The target is TsaB, the tRNA (adenosine(37)-N6)-threonylcarbamoyltransferase complex dimerization subunit type 1, from a Saprospiraceae bacterium.

Target sequence (possibly one domain of the protein): MSFLNPQTTSQPPILAIETATEYCSMALCNKDGIWFSKEELKADPVRVLSGWLDRLAAEADLGIADLKAIAVSIGPGSFTGLRAGISFAKGLSYGLDIPILGISSLEGIALGMRMNNADFDYYLPMIDARREEVYMAVYDREGKILKRAFSHDFSLTGEIADLESGAKLALGGSGAAKTVTFLKNYESTLSEIVSHASFIGIIGKKRYETKIWDDRSTLAPDYIKEPNITTAKVKKYQT

Starting minibinder: DDDFVTMDEVDDFLKDLNFSEFNFSESEKEAIADFKRKVKEQNDDHNGDDEDFKIPRSLFLPRVLFLWKRLAQQ

Co-folded model of the target and the binder:
């Protein structure tokens, strides 16, 4: 294929950042489509991101000016971690005048699970929130989102709305292990997949190639549990 | 403009940084303050009605990279 259309072998260099959970990572795609990564459990993003960029650029034989886009996790997850990653990404995006792409960590986990094993009815990425609660989403066998990110408290129910009893579920991410005992109506399997910048980067690269960017000035962490502003009374005007 | 970063964009970058580090050490706060001062010095050097709120990208990017290197050394 590449010898028939050599332009299809050139890949845009994409930098990817995942700082939503305690497992921090950065990934860089070179012009050959090869991903290089750095990752560290319990890393402080402020301490590691700059050095990781320098090392990844050297490993990929790229200058920073070669970057075409920055893919960055918007969570859900650690508030301070996400803000550091987004700030780092925005600094590069503004400084290089390149697109920024906000990617859900839940989408990244779901992709990783499906790449690892495609033999499930549904993929349930989960990020630890508190006690028996997780942030989660529901993806089907083809990777289509069925339920957008939500908070689920398994101490209240182990049932996931609209999923048939006995369905084969893949459970992944930092929140998955604690939910297994609550999912009694399903054939659930615990995956070892957790969020990683390489998954963020793969999703971001596809969004870059379809020309779907974010507005840098409005990019922010995805707050699953927003304040309930919609329950405030709406006042009618008399003029 | 392609060649400039606006002060609103600089402020947007700093907003996310300041939010993530409300427990910054005094050394980290000084690194951020130094960045702000250097960016504002470049804006002042462009003394003009429409240009008072911009910094060239060629100056902004190295300052961002230097700021992050300073923060990493804490």
């Amino acid at each position: 294929m590449s010898f028939l259309n050599p332009q299809t072998t050139s890949q845009p260099p994409i930098l990817a950042i995942e700082t939503a959970t305690e497992y921090c990572s950065m990934a860089l795609c070179n012009k050959d489509g090869i991903w290089f990564s750095k990752e560290e459990l319990k890393a402080d993003p402020v301490r590691v991101l700059s050095g990781w960029l320098d090392r990844l650029a050297a490993e990929a034989d790229l200058g920073i000016a070669d970057l075409k886009a920055i893919a960055v996790s918007i969570g859900p997850g650690s508030f301070t971690g996400l803000r550091a990653g987004i700030s780092f990404a925005k600094g590069l995006s503004y400084g290089l005048d390149i697109p920024i792409l906000g990617i859900s960590s839940l989408e990244g986990i779901a992709l990783g699970m499906r790449m690892n094993n495609a033999d499930f009815d549904y993929y349930l990425p989960m990020i630890d929130a508190r006690r028996e609660e997780v942030y989660m989403a529901v993806y089907d066998r083809e990777g289509k989102i069925l339920k957008r990110a939500f908070s689920h408290d398994f101490s209240l129910t182990g049932e996931i709305a609209d999923l048939e009893s006995g369905a084969k579920l893949a459970l992944g991410g930092s929140g998955a292990a604690k939910t297994v005992t609550f999912l009694k109506n399903y054939e659930s399997t615990l995956s070892e997949i957790v969020s990683h910048a390489s998954f963020i980067g793969i999703i971001g690269k596809k969004r870059y190639e379809t020309k779907i960017w974010d507005d840098r000035s409005t990019l922010a962490p995805d707050y699953i549990k927003e304040p309930n502003i919609t329950t405030a009374k709406v006042k009618k005007y008399q003029t | 403009d392609d060649d400039f970063v606006t002060m609103d964009e600089v402020d947007d970058f700093l907003k996310d940084l300041n939010f993530s580090e409300f427990n910054f050490s005094e050394s980290e706060k000084e690194a951020i303050a130094d960045f702000k001062r250097k960016v504002k010095e470049q804006n002042d050097d462009h003394n003009g009605d429409d240009e008072d709120f911009k910094i060239p990208r060629s100056l902004f990017l190295p300052r961002v990279l230097f700021l992050w290197k300073r923060l990493a050394q804490q």

Every structure, contact and ranking below is computed, from a model that judges predicted interfaces; none of it is measured.

## Ser20 and Trp68

What happens when the starting binder takes Ser20→Glu in a loop and Trp68→Phe in helix 3?

Prediction: predicted affinity is essentially unchanged, so the start remains the running best. Trp68 packs against the target's Val46, Ser87 and Phe88, while Phe68 keeps only Phe88. Glu20 finds no steady partner. Elsewhere, the binder's Phe22 gains packing on Arg83 and Ala84, and Asp16 loses its salt bridge with Lys90. The smaller aromatic ring probably still suits Phe88, with the gains and losses roughly balancing.

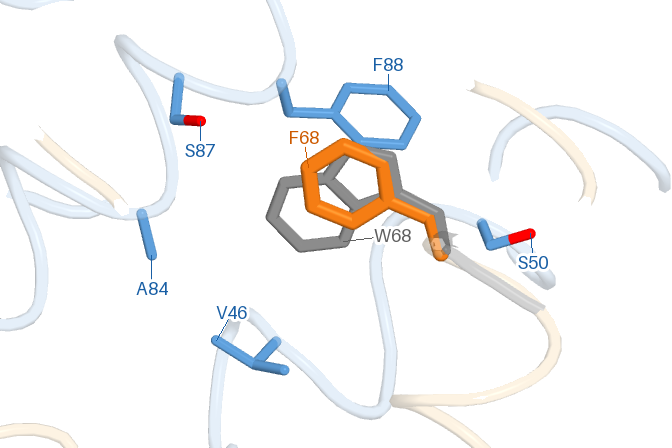
Trp68→Phe in the binder, with the old side chain gray, the new one orange, and the target's Val46, Ser50, Ala84, Ser87 and Phe88 blue. Only one of the repeated predictions is pictured each time, with dashes for its possible hydrogen bonds; some don't hold up in repeat predictions, and the text doesn't count them.

## Glu9, Phe22 and Glu28

Can the binder swap Glu9→Val in helix 1, Phe22→Tyr in a loop and Glu28→Met in helix 2?

Prediction: this variant ranks lower than the running best, which stays in place. Val9 still packs on the target's Tyr94, as Glu9 does, but the binder's Val5 lets go of that same tyrosine. Tyr22 has no steady contact. Met28 gives up the salt bridge that Glu28 forms with Arg47, and losing that charge pair may be part of the cost. The three mutations can't be separated here.

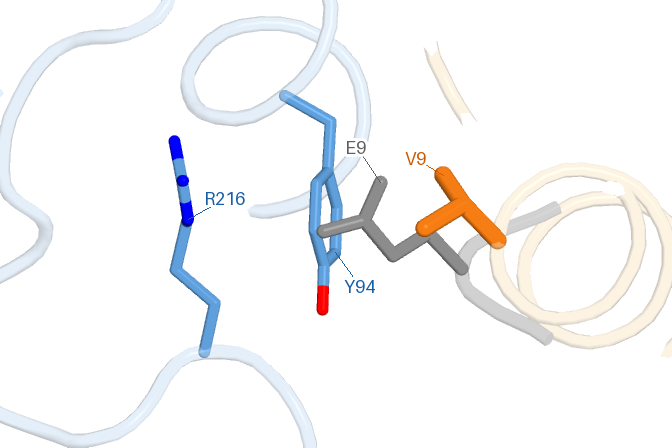
Glu9→Val in the binder, shown with the target's Tyr94 and Arg216.

## Val5, Glu9 and Leu71

How does the binder fare with Val5→Met in a loop, Glu9→Phe in helix 1 and Leu71→Glu in helix 3?

Prediction: predicted affinity decreases sharply, and the running best is kept. Val5 and Glu9 both pack on the target's Tyr94; Leu71 packs on Val46, and its backbone hydrogen-bonds to Arg47. The model can't place this variant reliably, so its new contacts can't be read. A charged Glu71 beside nonpolar Val46 is a plausible problem, though not an isolated one.

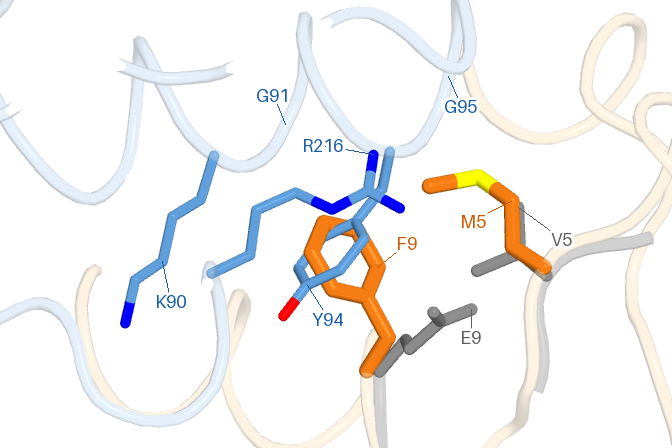
Glu9→Phe and Val5→Met, with the variant laid onto the earlier pose near the target's Lys90, Gly91, Tyr94, Gly95 and Arg216.

## Glu21 and Trp68

Does Glu21→Asp, in a loop, change the picture when paired with Trp68→Phe?

Prediction: there is no real change in rank, and the running best stands. Glu21 has no steady contact, and Asp21 only grazes the target's Thr80 and Arg83. Phe68 again holds Phe88 but not Val46 or Ser87. Phe22 again picks up Arg83 and Ala84 while Asp16 loses its salt bridge with Lys90. As before, an aromatic ring at 68 seems to be enough.

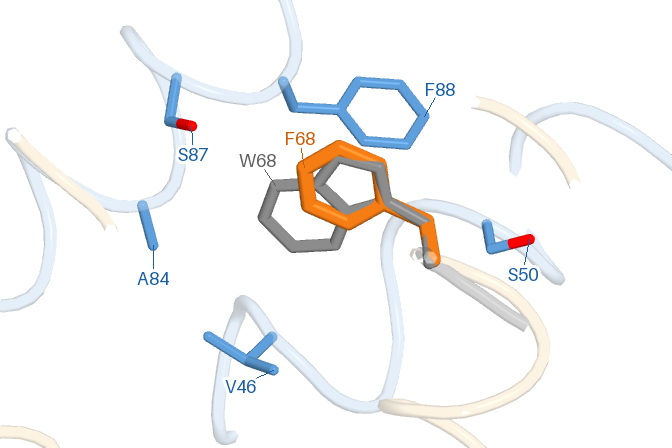
Trp68→Phe in the variant that also carries Glu21→Asp, with the target's Val46, Ser50, Ala84, Ser87 and Phe88.

## Glu9, Asp16 and Leu71

What if the binder takes Glu9→Ile in helix 1, Asp16→Glu in a loop and Leu71→Arg in helix 3?

Prediction: the variant ranks far lower, so nothing is carried forward. In the running best, Asp16 forms salt bridges with the target's Arg83 and Lys90, Glu9 packs on Tyr94 and Leu71 covers Val46. The variant has no dependable predicted pose, so it is unclear which of these contacts survive. Asp16→Glu preserves the charge; Leu71→Arg puts a charge near nonpolar Val46, which may hurt.

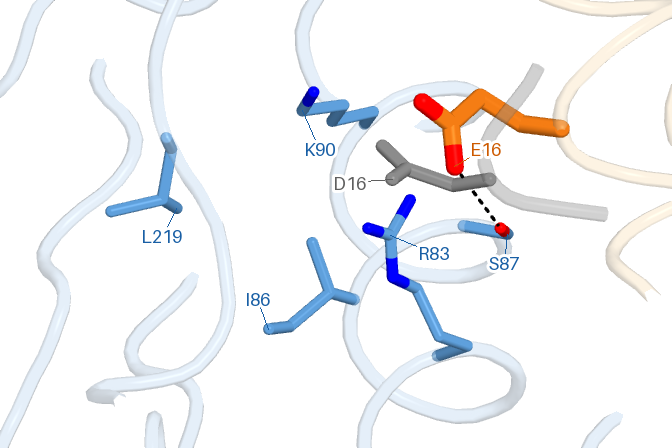
Asp16→Glu in the binder, beside the target's Arg83, Ile86, Ser87, Lys90 and Leu219.

## Asp2 and Asp12

Would the binder gain from shedding two acids, with Asp2→Ala in a loop and Asp12→Leu in helix 1?

Prediction: predicted affinity is lower, and the running best holds. Asp2 sits near the target's Asp97, an unfavorable pairing of like charges, and Ala2 removes it. Asp12, however, has a salt bridge with Lys90 and a hydrogen bond to Tyr94. Leu12 has neither and packs on Ser217 instead. Leucine can't replace those polar interactions, which likely outweighs any relief at position 2.

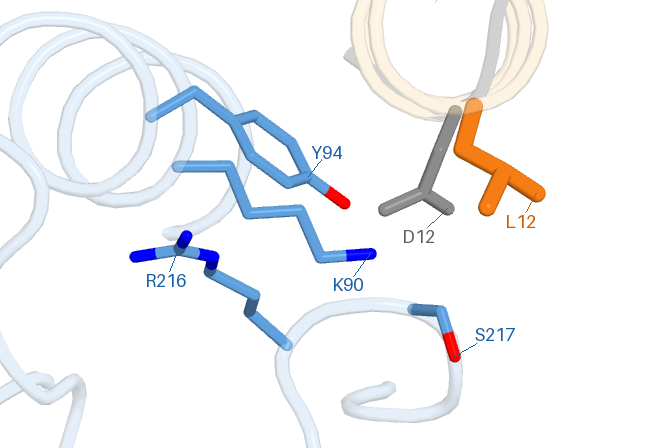
Asp12→Leu in the binder, with the target's Lys90, Tyr94, Arg216 and Ser217.

## Leu17 and Phe22

Can the loop residues Leu17→Glu and Phe22→Val improve the binder's grip?

Prediction: predicted affinity falls by a large margin, leaving the running best unchanged. Glu17 does form a salt bridge with the target's Arg83, and so does the binder's unmutated Glu21. But Val5 loses Tyr94, Asp12 loses its packing on Lys90, and Phe13 loses its backbone hydrogen bond to Ser87. Val22 makes only marginal contact with Val46. The new charge pairs probably don't repay the disruption in helix 1.

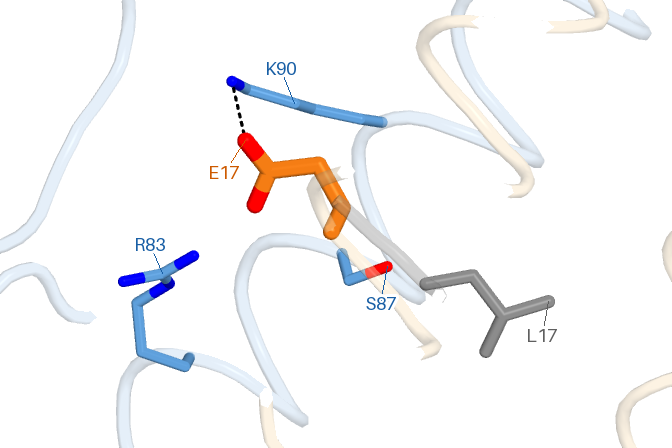
Leu17→Glu, with the old binder laid onto the new pose beside the target's Arg83, Ser87 and Lys90.

## Ala33 and Trp68

What does Ala33→Glu in helix 2 do alongside Trp68→Phe?

Prediction: the variant ranks level with the running best, which is retained. Position 33 has no steady target contact before or after, so a glutamate there has little to disturb. Phe68 keeps the target's Phe88 and loses Val46 and Ser87, as in the other variants with this mutation. The smaller ring appears tolerable rather than helpful.

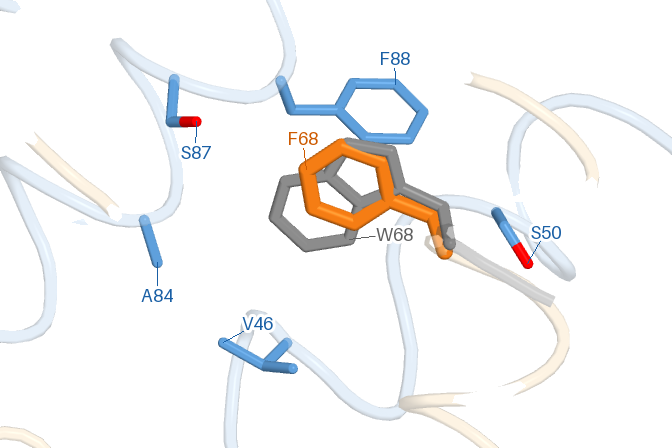
Trp68→Phe in the variant that also carries Ala33→Glu, with the target's Val46, Ser50, Ala84, Ser87 and Phe88.

## Met7 and Glu21

How does Glu21→Asp behave when it comes with Met7→Lys in helix 1?

Prediction: predicted affinity increases, and both mutations enter the new running best. Lys7 touches nothing steadily on the target. Asp21 now forms a salt bridge with Arg83, and the neighboring Phe22 packs on Val46, Arg83 and Ala84. Opposite charges at 21 and Arg83 offer a likely reason, but only when the loop settles this way: the earlier variant with Asp21 lacked the salt bridge and gained nothing.

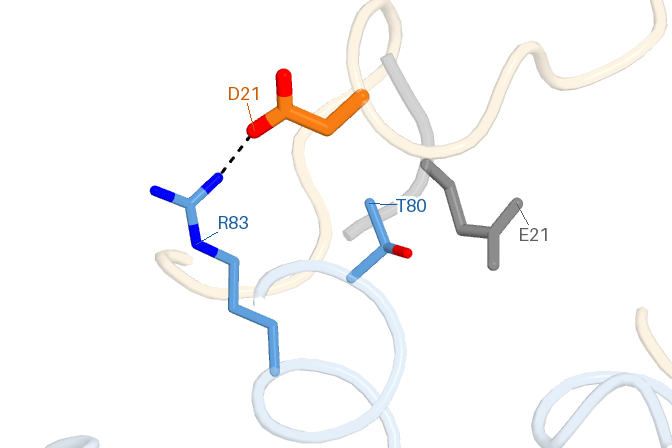
Glu21→Asp, with the old binder laid onto the new pose beside the target's Thr80 and Arg83.

## Phe22 and Leu61

Starting from that new running best, what follows from Phe22→Asp in the loop and Leu61→Phe in helix 3?

Prediction: predicted affinity drops steeply, and the running best stays. Phe22 packs on the target's Val46, Thr80, Arg83 and Ala84; Asp22 holds none of them steadily. Phe61 actually extends its reach, adding Ile64 and Leu92 to Gly95 and Leu96. Meanwhile Trp68 loses Ala84, and Leu71 loses its backbone hydrogen bond to Arg47. A small charged group is probably a poor replacement for Phe22's nonpolar packing.

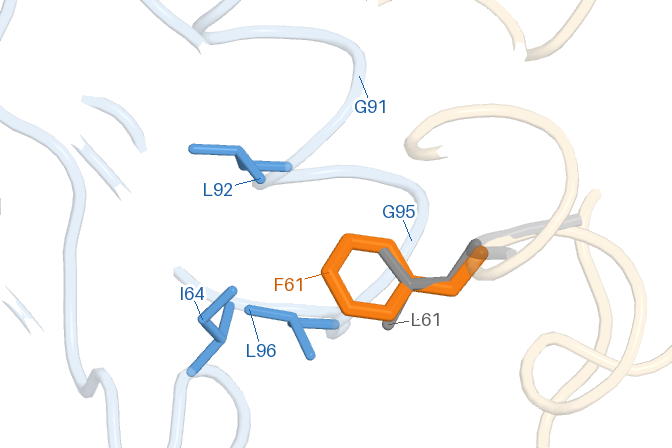
Leu61→Phe in the binder, with the target's Ile64, Gly91, Leu92, Gly95 and Leu96.

## Asp12, Ala72 and Gln73

Can the binder accept Asp12→Phe in helix 1 with Ala72→Gln and Gln73→Leu in helix 3?

Prediction: this one ranks far below the running best, which is kept. Phe12 packs on the target's Ser217, abandoning the salt bridge with Lys90 and the hydrogen bond to Tyr94. Phe13 shifts onto Lys90 and Tyr94, losing Ser87. Gln72 adds a side-chain hydrogen bond to the backbone of Gly51, and Leu73 contacts nothing steadily. The lost charge pairing at Asp12 is the likeliest cost, as an aromatic ring can't supply it.

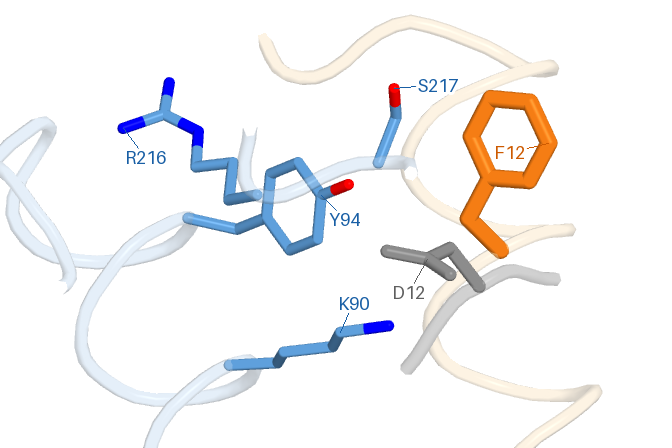
Asp12→Phe in the binder, with the target's Lys90, Tyr94, Arg216 and Ser217.

## Phe13 and Leu17

What if Phe13→Gln in helix 1 joins Leu17→Val in the following loop?

Prediction: predicted affinity is much lower, so the running best carries on. Phe13 packs on the target's Ser87 and Gly91, with a backbone hydrogen bond to Ser87; Leu17 also packs on Ser87. The model offers no trustworthy placement for the variant, hiding the fate of these contacts. Polar Gln13 may be a weak substitute for an aromatic ring, but the pair isn't separated.

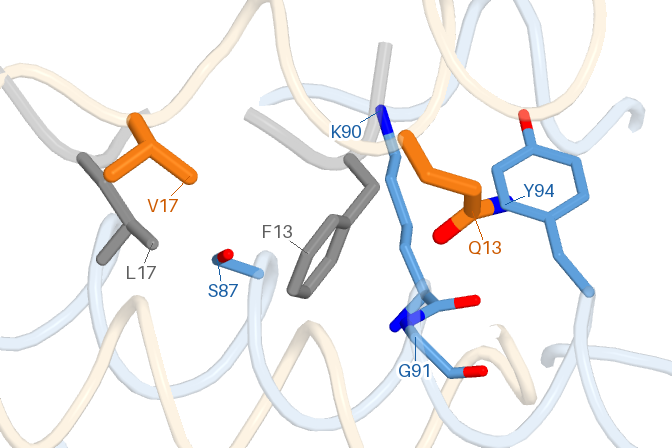
Phe13→Gln and Leu17→Val, with the variant laid onto the earlier pose near the target's Ser87, Lys90, Gly91 and Tyr94.

## Asp2, Asp12 and Ala72

Does Asp12→Phe fare differently beside Asp2→Asn in a loop and Ala72→Tyr in helix 3?

Prediction: the variant ranks far lower, and the running best is untouched. Tyr72 spreads over the target's Arg47, Val48, Ser50 and Gly51, where Ala72 packs on Arg47 alone. Asn2 still only skims Asp97. Phe12 again trades Lys90 and Tyr94 for Ser217, and Phe13 again loses Ser87. Extra surface at 72 evidently doesn't rescue the whole, perhaps because Asp12's charge is missing.

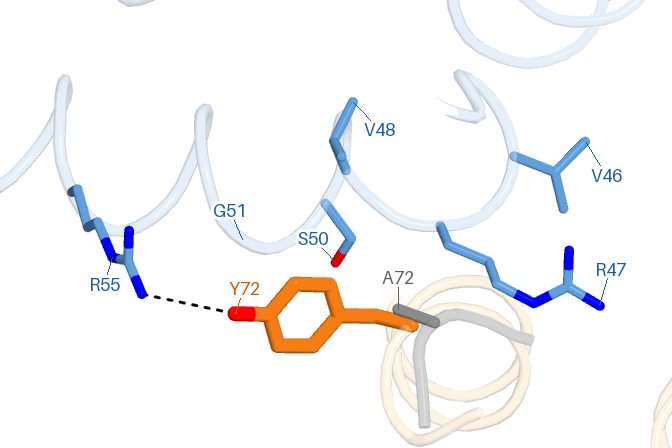
Ala72→Tyr in the binder, with the target's Val46, Arg47, Val48, Ser50, Gly51 and Arg55.

## Phe19, Ser20 and Phe22

Can one loop absorb Phe19→Pro, Ser20→Glu and Phe22→Met together?

Prediction: predicted affinity is higher, and all three mutations pass into the new running best. Positions 19 and 20 have no steady target contact before or after. Met22 keeps the packing on the target's Thr80, Arg83 and Ala84 and gives up Val46. Asp16 gains a salt bridge with Arg83. Methionine is nonpolar and sizable, which probably lets it stand in for Phe22, though the contacts don't show which mutation brings the gain.

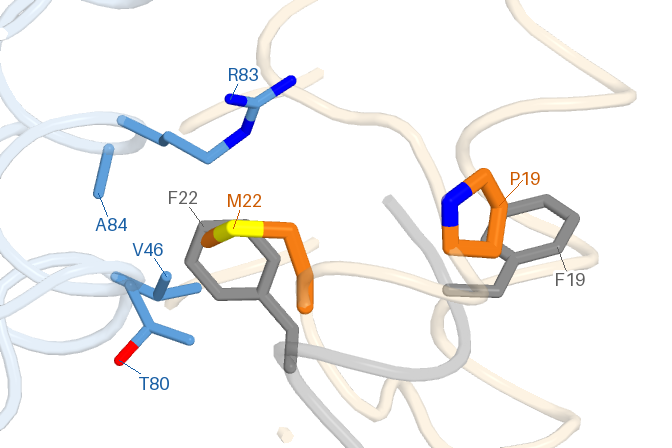
Phe22→Met and Phe19→Pro in the binder, with the target's Val46, Thr80, Arg83 and Ala84.

## Asp16, Lys29 and Ala33

Is the acid at 16 needed, or will Asp16→Met do, alongside Lys29→Leu and Ala33→Glu in helix 2?

Prediction: predicted affinity holds steady, so the running best is unchanged. Met16 loses the salt bridge with the target's Arg83 but still packs on it, with a backbone hydrogen bond there too. It also reaches Ile86, Ser87, Ala220 and Pro221. Leu29 and Glu33 touch nothing steadily. New nonpolar packing probably compensates for the lost charge pair.

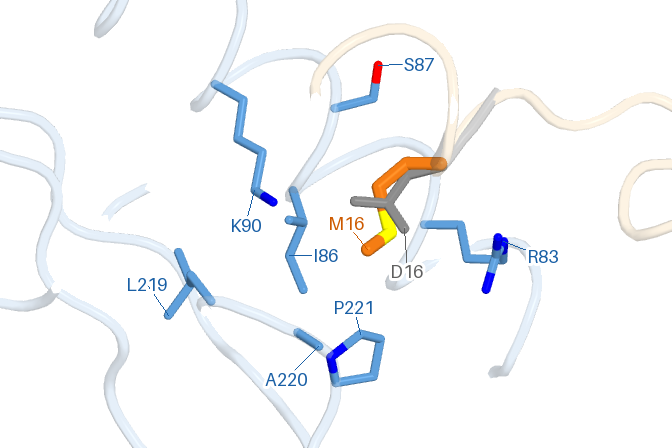
Asp16→Met in the binder, with the target's Arg83, Ile86, Ser87, Lys90, Leu219, Ala220 and Pro221.

## Asp16, Arg57 and Leu61

What becomes of the binder with Asp16→Asn in the loop and Arg57→Gln and Leu61→Met in helix 3?

Prediction: predicted affinity decreases greatly, and the running best remains. Arg57 forms a salt bridge with the target's Asp97, and its side chain hydrogen-bonds to the backbone of Tyr94. Leu61 packs on Gly95 and Leu96. No reliable pose emerges for the variant. Neutral Gln57 can't form a salt bridge with Asp97, a plausible contributor among three mutations.

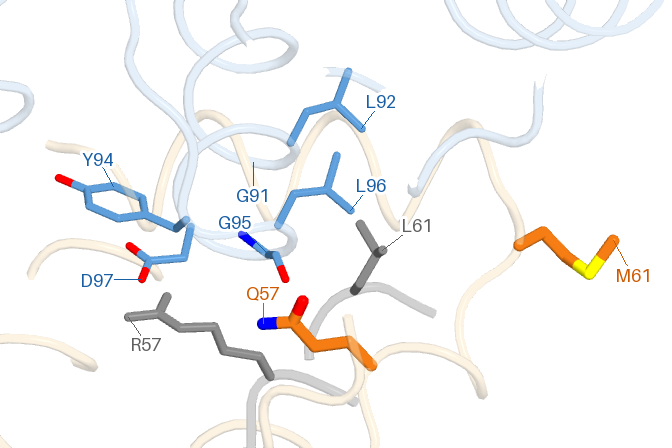
Leu61→Met and Arg57→Gln, with the variant laid onto the earlier pose near the target's Gly91, Leu92, Tyr94, Gly95, Leu96 and Asp97.

## The final design

The last running best, carrying Met7→Lys, Phe19→Pro, Ser20→Glu, Glu21→Asp and Phe22→Met, is the overall best and ranks higher than the start.

Final sequence: DDDFVTKDEVDDFLKDLNPEDMNFSESEKEAIADFKRKVKEQNDDHNGDDEDFKIPRSLFLPRVLFLWKRLAQQ

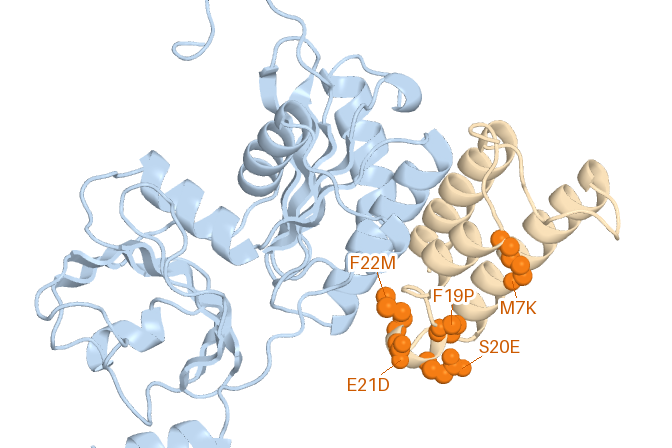
The whole final complex, with the target pale blue, the binder pale orange and the changed side chains as orange spheres.

## What this target wants from a binder

The predictions favor an acid at binder position 12, facing the target's Lys90 and Tyr94: Leu and Phe there appear only in variants that rank lower, though always with other mutations. An aromatic at 13 and a leucine at 17, both near Ser87, look worth keeping, with the same caution. At 68, Phe matches Trp in every variant tried, so an aromatic ring seems sufficient.

Position 22 favors a sizable nonpolar side chain; Met and Phe serve, while Asp, Val and Tyr come with losses. Asp21 can help by pairing with Arg83, but doesn't always. Position 16 is less strict, since Met holds level with Asp.

In helix 3, the predictions favor nonpolar Leu71 against Val46, Arg57 opposite Asp97, and Leu61 by Gly95 and Leu96. Avoid placing charges at 71, and don't assume that added contacts, as at 61 or 72, mean higher predicted affinity. These lessons come mostly from combined mutations, so each deserves testing alone.